The target is the GW domain of protein Ami from Listeria monocytogenes serotype 1/2a: MEKNLTATRYVLTSKKNEHYYGLPVVDSAIDRGPLSKFSGKTLTVQREATIEGQLWYRVKDLGWTKAANLSAKKQ

The starting antibody Fv, with heavy (HC) and light (LC) chains each numbered sequentially: VH: QVQLVQSGAEVKKPGASVKVSCKASGYSFLAYIINWVRQATGQGLEWMGWMLIALGWTGYAQKFQGRVTMTRNTSISTAYMELSSLRSEDTAVYYCARLYGRKEPTEKKYKDVWGQGTTVTVSS VL: QSVLTQPPSVSAAPGQKVTISCSGSSSNTDDPEVYWYQQLPGTAPKLLIYSNNKRPSGIPDRFSGSKSGTSATLGITGLQTGDEADYYCGTGIGILINSWVFGGGTKLTVL

Backbone model:
């Protein structure tokens, strides 16, 4: 199930080498690269989706990443 | 063990529709994208579209927009592709496929998975 | 719409090396990764190379891939008669995403 969301998030330092994707699924054809290039930046989360118990966020202008890669708390 | 098994060959008249099924087994059906690809005799591969199975989201190649509908029934792990307003140029083998492997920093890679193909013949 | 251009055919003798090129349109801004598929006669395609230069498990190292700019290359060394097949490059396209395109295919003949 997906939902609209308006929230501020930051890349967790420990997760900076995790990736983001064009859809909420891990797939090499839609892999957009590591989150590290957005470390320290304020991210706007616009949507969430839960797939097989895994929560994903859609980040404005970037794509989808697992929610566990992001924090509400500034890093 | 990881398999995609498609429905059998079909013969259709121009103007009809065809719906090809693709049953998945041996893996988590909801975790992947299914693609549909066709190939006319002696011709190359032609991508038709994708579906993110878990959410039912689809993207169609421009050529097929308006004629193709991709659906799924998650309770029986089956994806479907329906092509309407058939013409002789739609005669082809239709494949469902996981075109590419997963990429995870620590996960061993999976092979692609293709269905066996479904021959659709459109003739008067 | 992006087009991937491959030579229609290549040939070489057993034991030799061939390369197959795949050239993309410059309109693609995502710099997407290139995939290579082998299709033996009468069978479904099979992935040979993913993410430009990586081999799935079970693909021998005589198959190799590379990418430079908008051009990608599949290399096959130590050619065997069983390598006679059609070879397709493929890539994701479009910044709005999740579209795919195949090259036109290259028929490899092993003489």
């Amino acid at each position: 199930m997906e939902k609209n969301l308006t929230a501020t998030r930051y890349v967790l330092t420990s997760k900076k080498n995790e990736h983001y994707y064009g859809l909420p699924v891990v797939d090499s054809a839609i892999d957009r690269g590591p989150l590290s290039k957005f470390s320290g930046k304020t991210l706007t989360v616009q949507r969430e989706a839960t797939i097989e118990g895994q929560l994903w966020y859609r980040v404005k202008d970037l794509g989808w990443t697992k929610a566990a890669n992001l924090s509400a708390k500034k890093q | 063990q990881v398999q995609l098994v498609q429905s059998g060959a079909e013969v259709k008249k121009p103007g009809a529709s065809v719906k090809v099924s693709c049953k998945a087994s041996g893996y988590s059906f909801l975790a992947y994208i299914i693609n549909w690809v066709r190939q006319a005799t002696g011709q190359g591969l032609e991508w038709m579209g994708w579906m993110l199975i878990a959410l039912g989201w689809t993207g169609y190649a421009q050529k097929f927009q308006g004629r193709v509908t991709m659906t799924r029934n998650t309770s029986i792990s089956t994806a479907y592709m329906e092509l309407s307003s058939l013409r002789s140029e739609d005669t082809a083998v239709y494949y469902c496929a996981r075109l590419y492997g997963r990429k995870e920093p620590t996960e061993k890679k999976y092979k692609d998975v293709w269905g066996q193909g479904t021959t659709v013949t459109v003739s008067s | 719409q992006s087009v991937l251009t491959q030579p229609p055919s290549v040939s070489a003798a057993p034991g030799q090396k061939v390369t197959i090129s795949c050239s993309g349109s410059s309109s693609n801004t995502d710099d997407p990764e290139v995939y290579w598929y082998q299709q033996l006669p009468g069978t479904a395609p099979k992935l040979l190379i993913y993410s430009n230069n990586k081999r799935p498990s079970g693909i021998p190292d005589r198959f190799s891939g590379s990418k430079s700019g908008t051009s990608a290359t599949l290399g096959i060394t130590g050619l065997q008669t069983g390598d006679e097949a059609d070879y397709y490059c493929g890539t994701g396209i479009g910044i709005l995403i999740n579209s795919w395109v195949f090259g036109g295919g290259t028929k490899l003949t092993v003489l």

All structures and binding outcomes here are computed predictions, not measurements.

What happens with methionine in place of HC Leu55, phenylalanine in place of HC Glu104, and threonine in place of both LC Glu33 and LC Ser51? Leu55 rests against target Ile51 and Glu104 against target Val26, while both LC residues graze target Ser28.

Prediction: The set is neutral, so the starting design remains the current lead. Met55 keeps target Ile51 and also reaches Glu2, but Phe104 has no stable partner. The gains and losses may cancel.

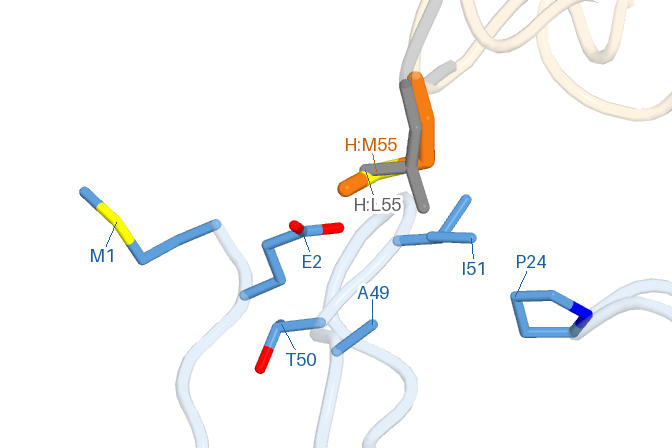
Methionine (orange) in place of HC Leu55 (gray), with target residues including Glu2 and Ile51 in blue. Throughout, dashed lines are the polar contacts of just the one model drawn; a bond that most other predictions lack is treated as absent in the text.

What about valine in place of LC Trp100, which only brushes target Ala29?

Prediction: The score hardly moves, and the current lead stays. Valine makes no lasting contact, suggesting that the large ring contributes little.

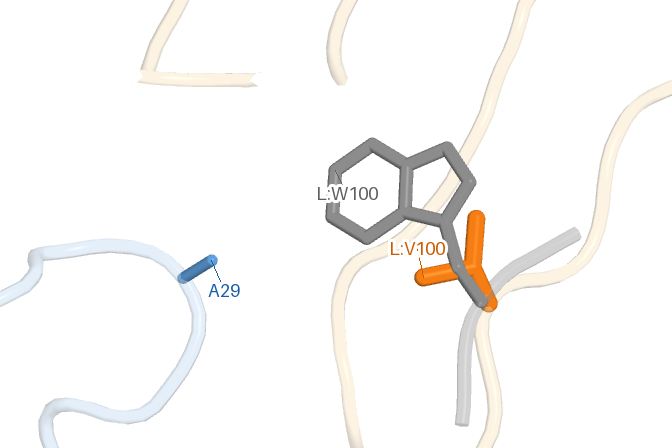
Valine in place of LC Trp100, with target Ala29.

How does a design fare with asparagine in place of HC Ser28 and proline in place of HC Tyr100? The serine hydrogen-bonds to target Glu52, and the tyrosine lies against target Asp27 and Ala29.

Prediction: It is inferior by the score and is dropped. No reliable pose emerges. Proline might distort the loop, but this pair cannot establish its share of the loss.

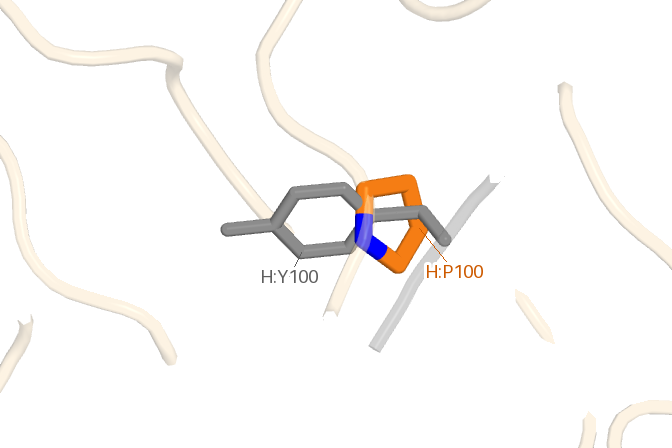
Proline in place of HC Tyr100, with the old binder overlaid on the new pose.

What does asparagine in place of HC Ser28, the partner of target Glu52, do alone?

Prediction: Modelled binding is weaker, and serine stays. This mutation can therefore hurt without the proline, although the pose is too uncertain to show why.

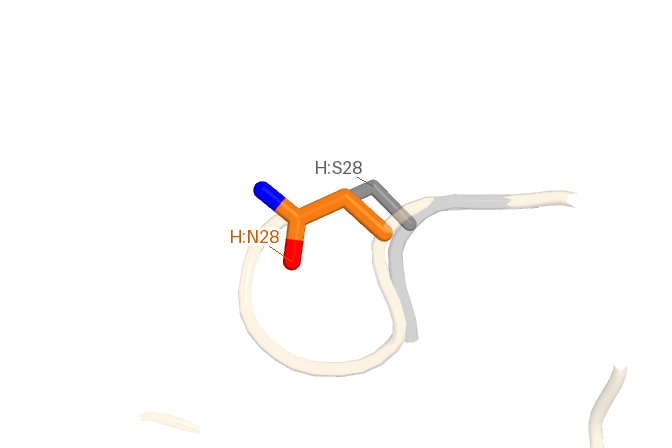
Asparagine in place of HC Ser28, with the two binders overlaid.

What follows from tyrosine in place of LC Asp30, which forms a salt bridge with target Arg32?

Prediction: The mutation is neutral and is not kept. Tyrosine leans on target Arg32 and hydrogen-bonds to the backbone of target Asp31, while some HC contacts with target Val25, Ile51 and Glu52 disappear. The new interactions seem merely to replace the old.

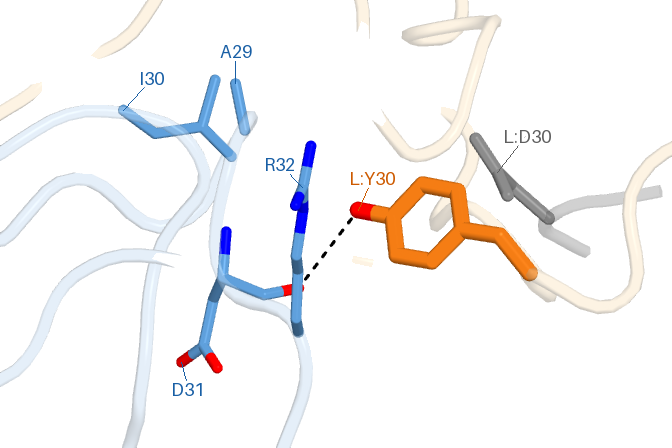
Tyrosine in place of LC Asp30, with target Ala29 through Arg32.

How does lysine in place of HC Ala31 compare? The alanine makes only glancing contact with target Val25 and Glu52.

Prediction: Computed binding is about the same, leaving the current lead unchanged. Lysine could in principle pair with glutamate, but it skims the same residues without forming a salt bridge.

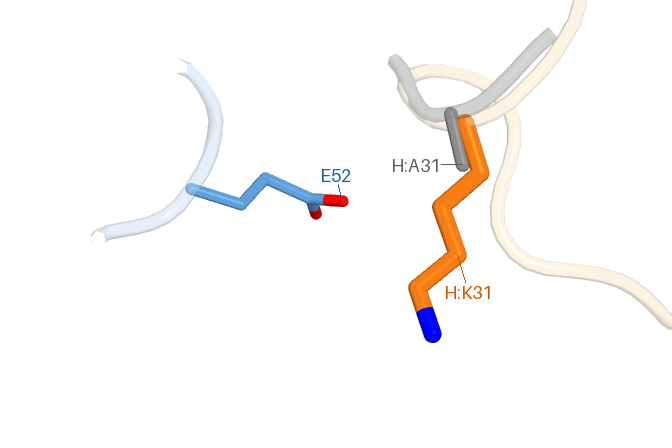
Lysine in place of HC Ala31, with target Glu52.

What happens with asparagine in place of both HC Ser28 and HC Leu30? Both original residues meet target Glu52, serine through a hydrogen bond and leucine through packing.

Prediction: The design ties with the current lead and is not adopted. Each asparagine touches and hydrogen-bonds to target Glu52. Since Asn28 alone is deleterious, Asn30 appears to compensate, perhaps by offering the carboxylate another donor.

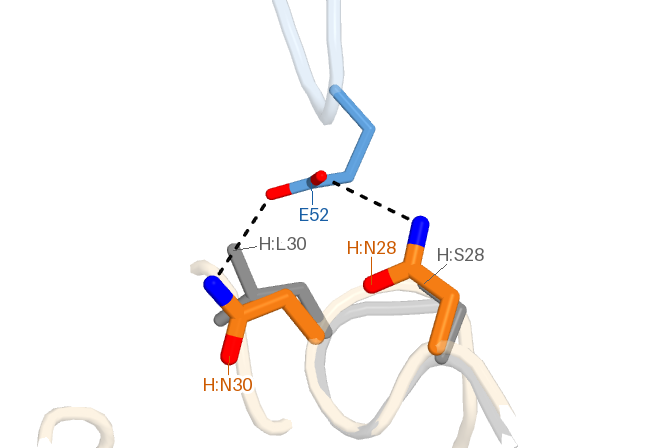
Asparagines in place of HC Ser28 and Leu30, with target Glu52.

What comes of threonine in place of HC Ser28, aspartate in place of HC Tyr100, asparagine in place of LC Pro32 and glutamate in place of LC Asn98? Ser28 bonds to target Glu52, Tyr100 meets target Asp27 and Ala29, Pro32 has no regular partner, and Asn98 sits against target Leu23 and Ile30.

Prediction: The design comes out behind and is discarded. Its pose is unreliable. The added acids may be repelled by the target loop bearing Asp27 and Asp31, but no single mutation can be blamed.

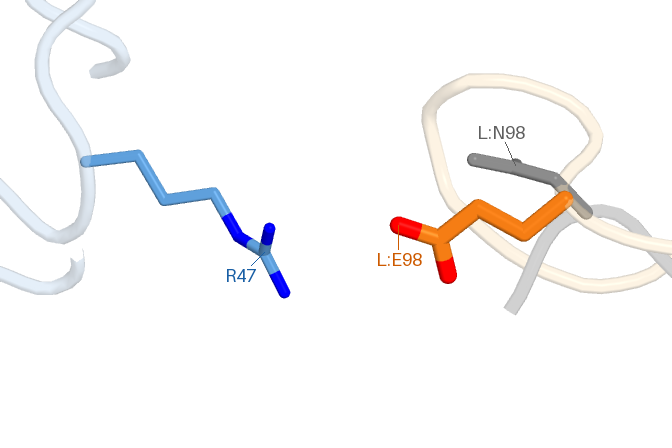
Glutamate in place of LC Asn98 in overlaid binders, with target Arg47.

What about methionine in place of HC Leu99, serine in place of HC Gly101, arginine in place of LC Glu33 and glycine in place of LC Leu96? Neither leucine holds a target contact, while Gly101 and Glu33 graze target Ser28.

Prediction: This design is superior by the score and becomes the current lead, carrying all four mutations forward. Ser101 hydrogen-bonds through its backbone to target Ser28, Arg33 brushes target Ser28 and Asp31, and Met99 and Gly96 stay unengaged. Backbone pairing and the removal of an acid near an acidic loop may both help, though neither is isolated.

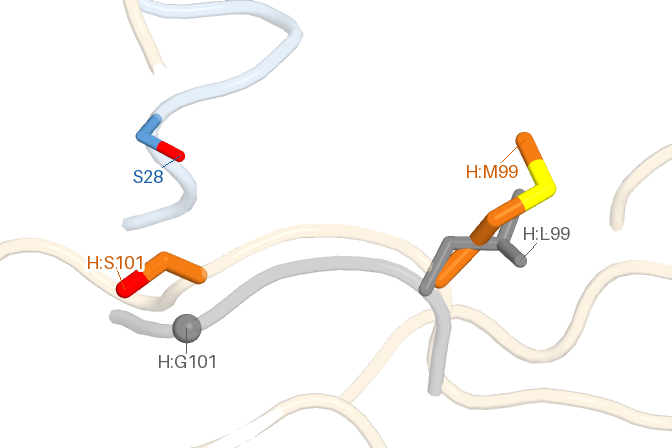
Serine in place of HC Gly101 and methionine in place of HC Leu99, with target Ser28.

What is the effect of asparagine in place of LC Arg33, which lightly touches target Ser28 and Asp31?

Prediction: The mutation is neutral, and arginine stays. Asparagine hydrogen-bonds to the backbone of target Asp31, while LC Tyr35 loses its bond to target Ser28. A positive charge here seems dispensable.

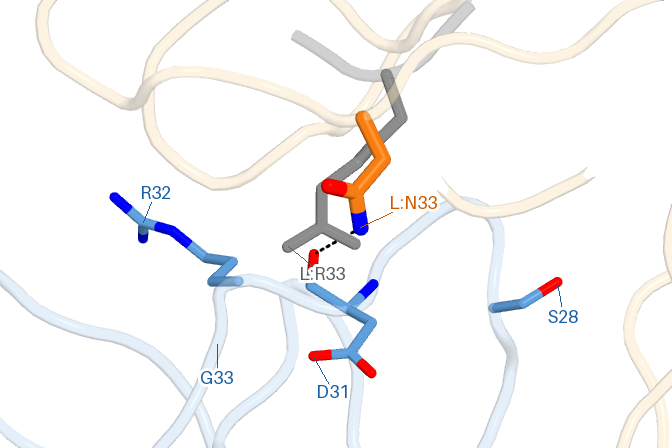
Asparagine in place of LC Arg33, with target Ser28, Asp31 and Arg32.

How does a design fare with tyrosine in place of HC Leu30, glutamate in place of LC Gly94, asparagine in place of LC Ile95 and methionine in place of LC Trp100? Leu30 rests on target Glu52, Gly94 skims target Arg32, Ile95 lacks a stable contact, and Trp100 brushes target Ala29.

Prediction: It comes out level, and the current lead stands. Glu94 forms a salt bridge with target Arg32, and Asn95 hydrogen-bonds to target Gly22 and Trp64. However, Tyr30 only grazes target Glu52, HC Tyr100 leaves target Asp27, and LC Tyr35 loses its bond to target Ser28, possibly offsetting those gains.

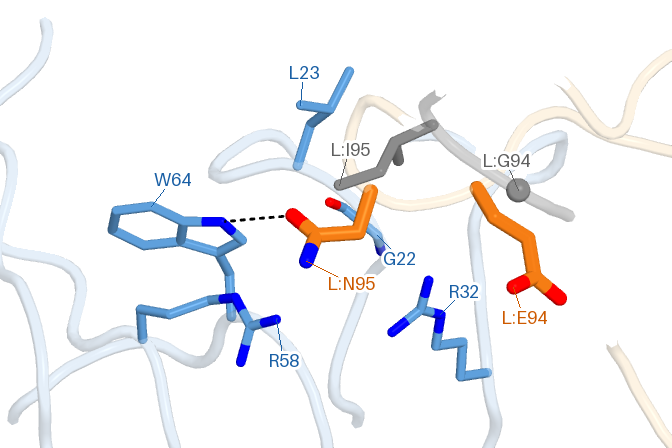
Asparagine in place of LC Ile95 and glutamate in place of LC Gly94, with target Gly22, Arg32 and Trp64.

What follows from glutamate in place of LC Ile93 and isoleucine in place of LC Trp100? Ile93 has no lasting target contact, and Trp100 just reaches target Ala29.

Prediction: Modelled binding is stronger, and both mutations join the current lead. Neither new residue engages the target steadily, so the effect is probably indirect. HC Leu52 now meets target Ile51 and the LC Gly94 backbone bonds to target Arg32, although LC Tyr35 loses its bond to the target Ala29 backbone. Neither mutation can be credited alone.

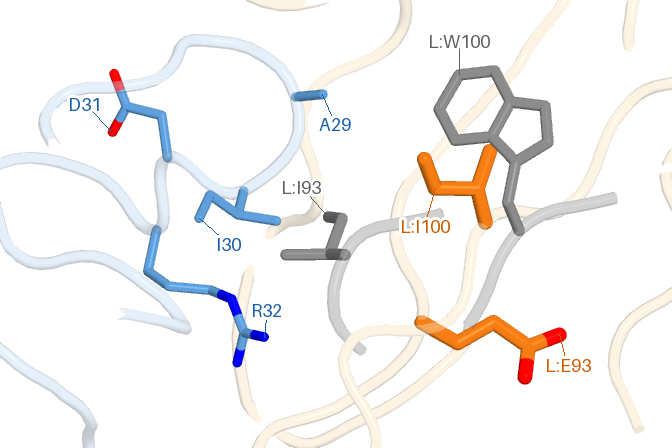
Glutamate in place of LC Ile93 and isoleucine in place of LC Trp100, with target Ala29 through Arg32.

What happens with asparagine in place of HC Tyr100, which now rests against target Ala29?

Prediction: The mutation is expected to boost binding and enters the current lead. Asn100 keeps the Ala29 contact and adds a backbone-to-backbone hydrogen bond with target Ser28. A smaller, uncharged side chain may let the main chains pair more closely.

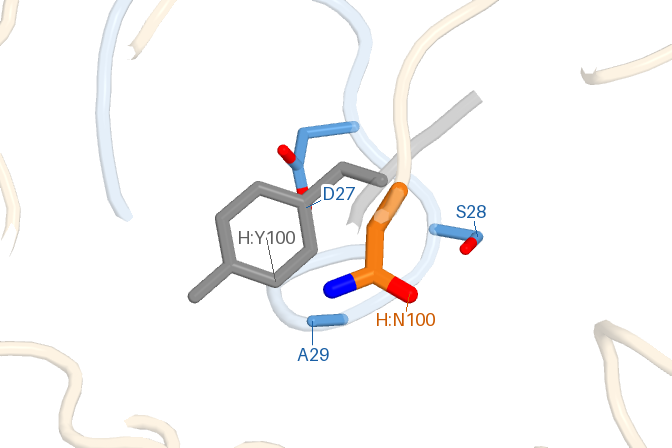
Asparagine in place of HC Tyr100, with target Asp27, Ser28 and Ala29.

What about aspartate in place of LC Arg33, which now skirts target His19, Ser28, Asp31 and Gly33?

Prediction: Computed binding is far weaker, and arginine is retained. There is no dependable pose to inspect. Repulsion from target Asp31 is plausible, but the starting design accommodates glutamate here, so side-chain length or the surrounding mutations may matter too.

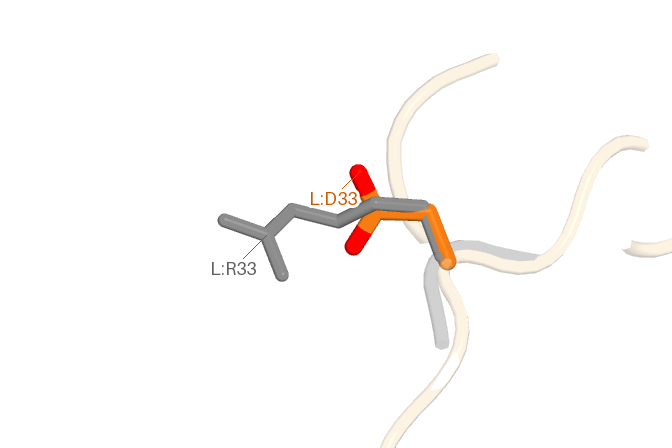
Aspartate in place of LC Arg33, with the two binders overlaid.

The best design overall is: VH: QVQLVQSGAEVKKPGASVKVSCKASGYSFLAYIINWVRQATGQGLEWMGWMLIALGWTGYAQKFQGRVTMTRNTSISTAYMELSSLRSEDTAVYYCARMNSRKEPTEKKYKDVWGQGTTVTVSS VL: QSVLTQPPSVSAAPGQKVTISCSGSSSNTDDPRVYWYQQLPGTAPKLLIYSNNKRPSGIPDRFSGSKSGTSATLGITGLQTGDEADYYCGTGEGIGINSIVFGGGTKLTVL

It carries HC Met99, Asn100 and Ser101 with LC Arg33, Glu93, Gly96 and Ile100. It comes out far ahead of the start in the prediction, with moderate confidence in its interface.

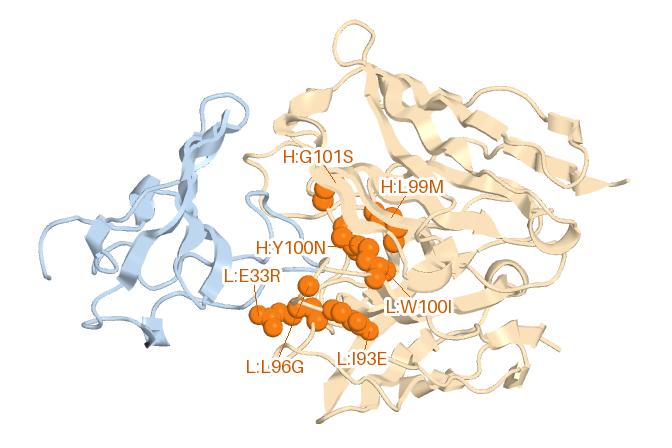
The final complex, with the target pale blue, the binder pale orange and the mutated side chains as orange spheres.

The predictions favor a binder that covers target Leu23, Pro24, Val25, Ile51 and Trp64 with nonpolar and aromatic side chains, here HC Ile33, Trp50, Leu52, Ala54, Leu55 and Trp57, though most of these go untested. Beside that patch, they favor backbone hydrogen bonding to target Ser28, with compact, uncharged polar residues at HC 100 and 101. Asparagine at HC 100 is the only gain traced to a single mutation.

Around this core, target Glu52 suits a hydrogen-bond donor such as HC Ser28, flanked by HC Leu30. The ring of LC Tyr35 covers target Ala29, the LC Gly94 backbone bonds to target Arg32, and LC Asn98 meets target Gly22 and Ile30. Arginine or asparagine serves at LC 33, and LC 100 needs no large ring.

The predictions disfavor aspartate at LC 33, asparagine at HC 28 on its own and, less certainly, further acids facing the target's Asp27 to Asp31 loop. Extra contacts offer little predicted benefit when they cost existing ones.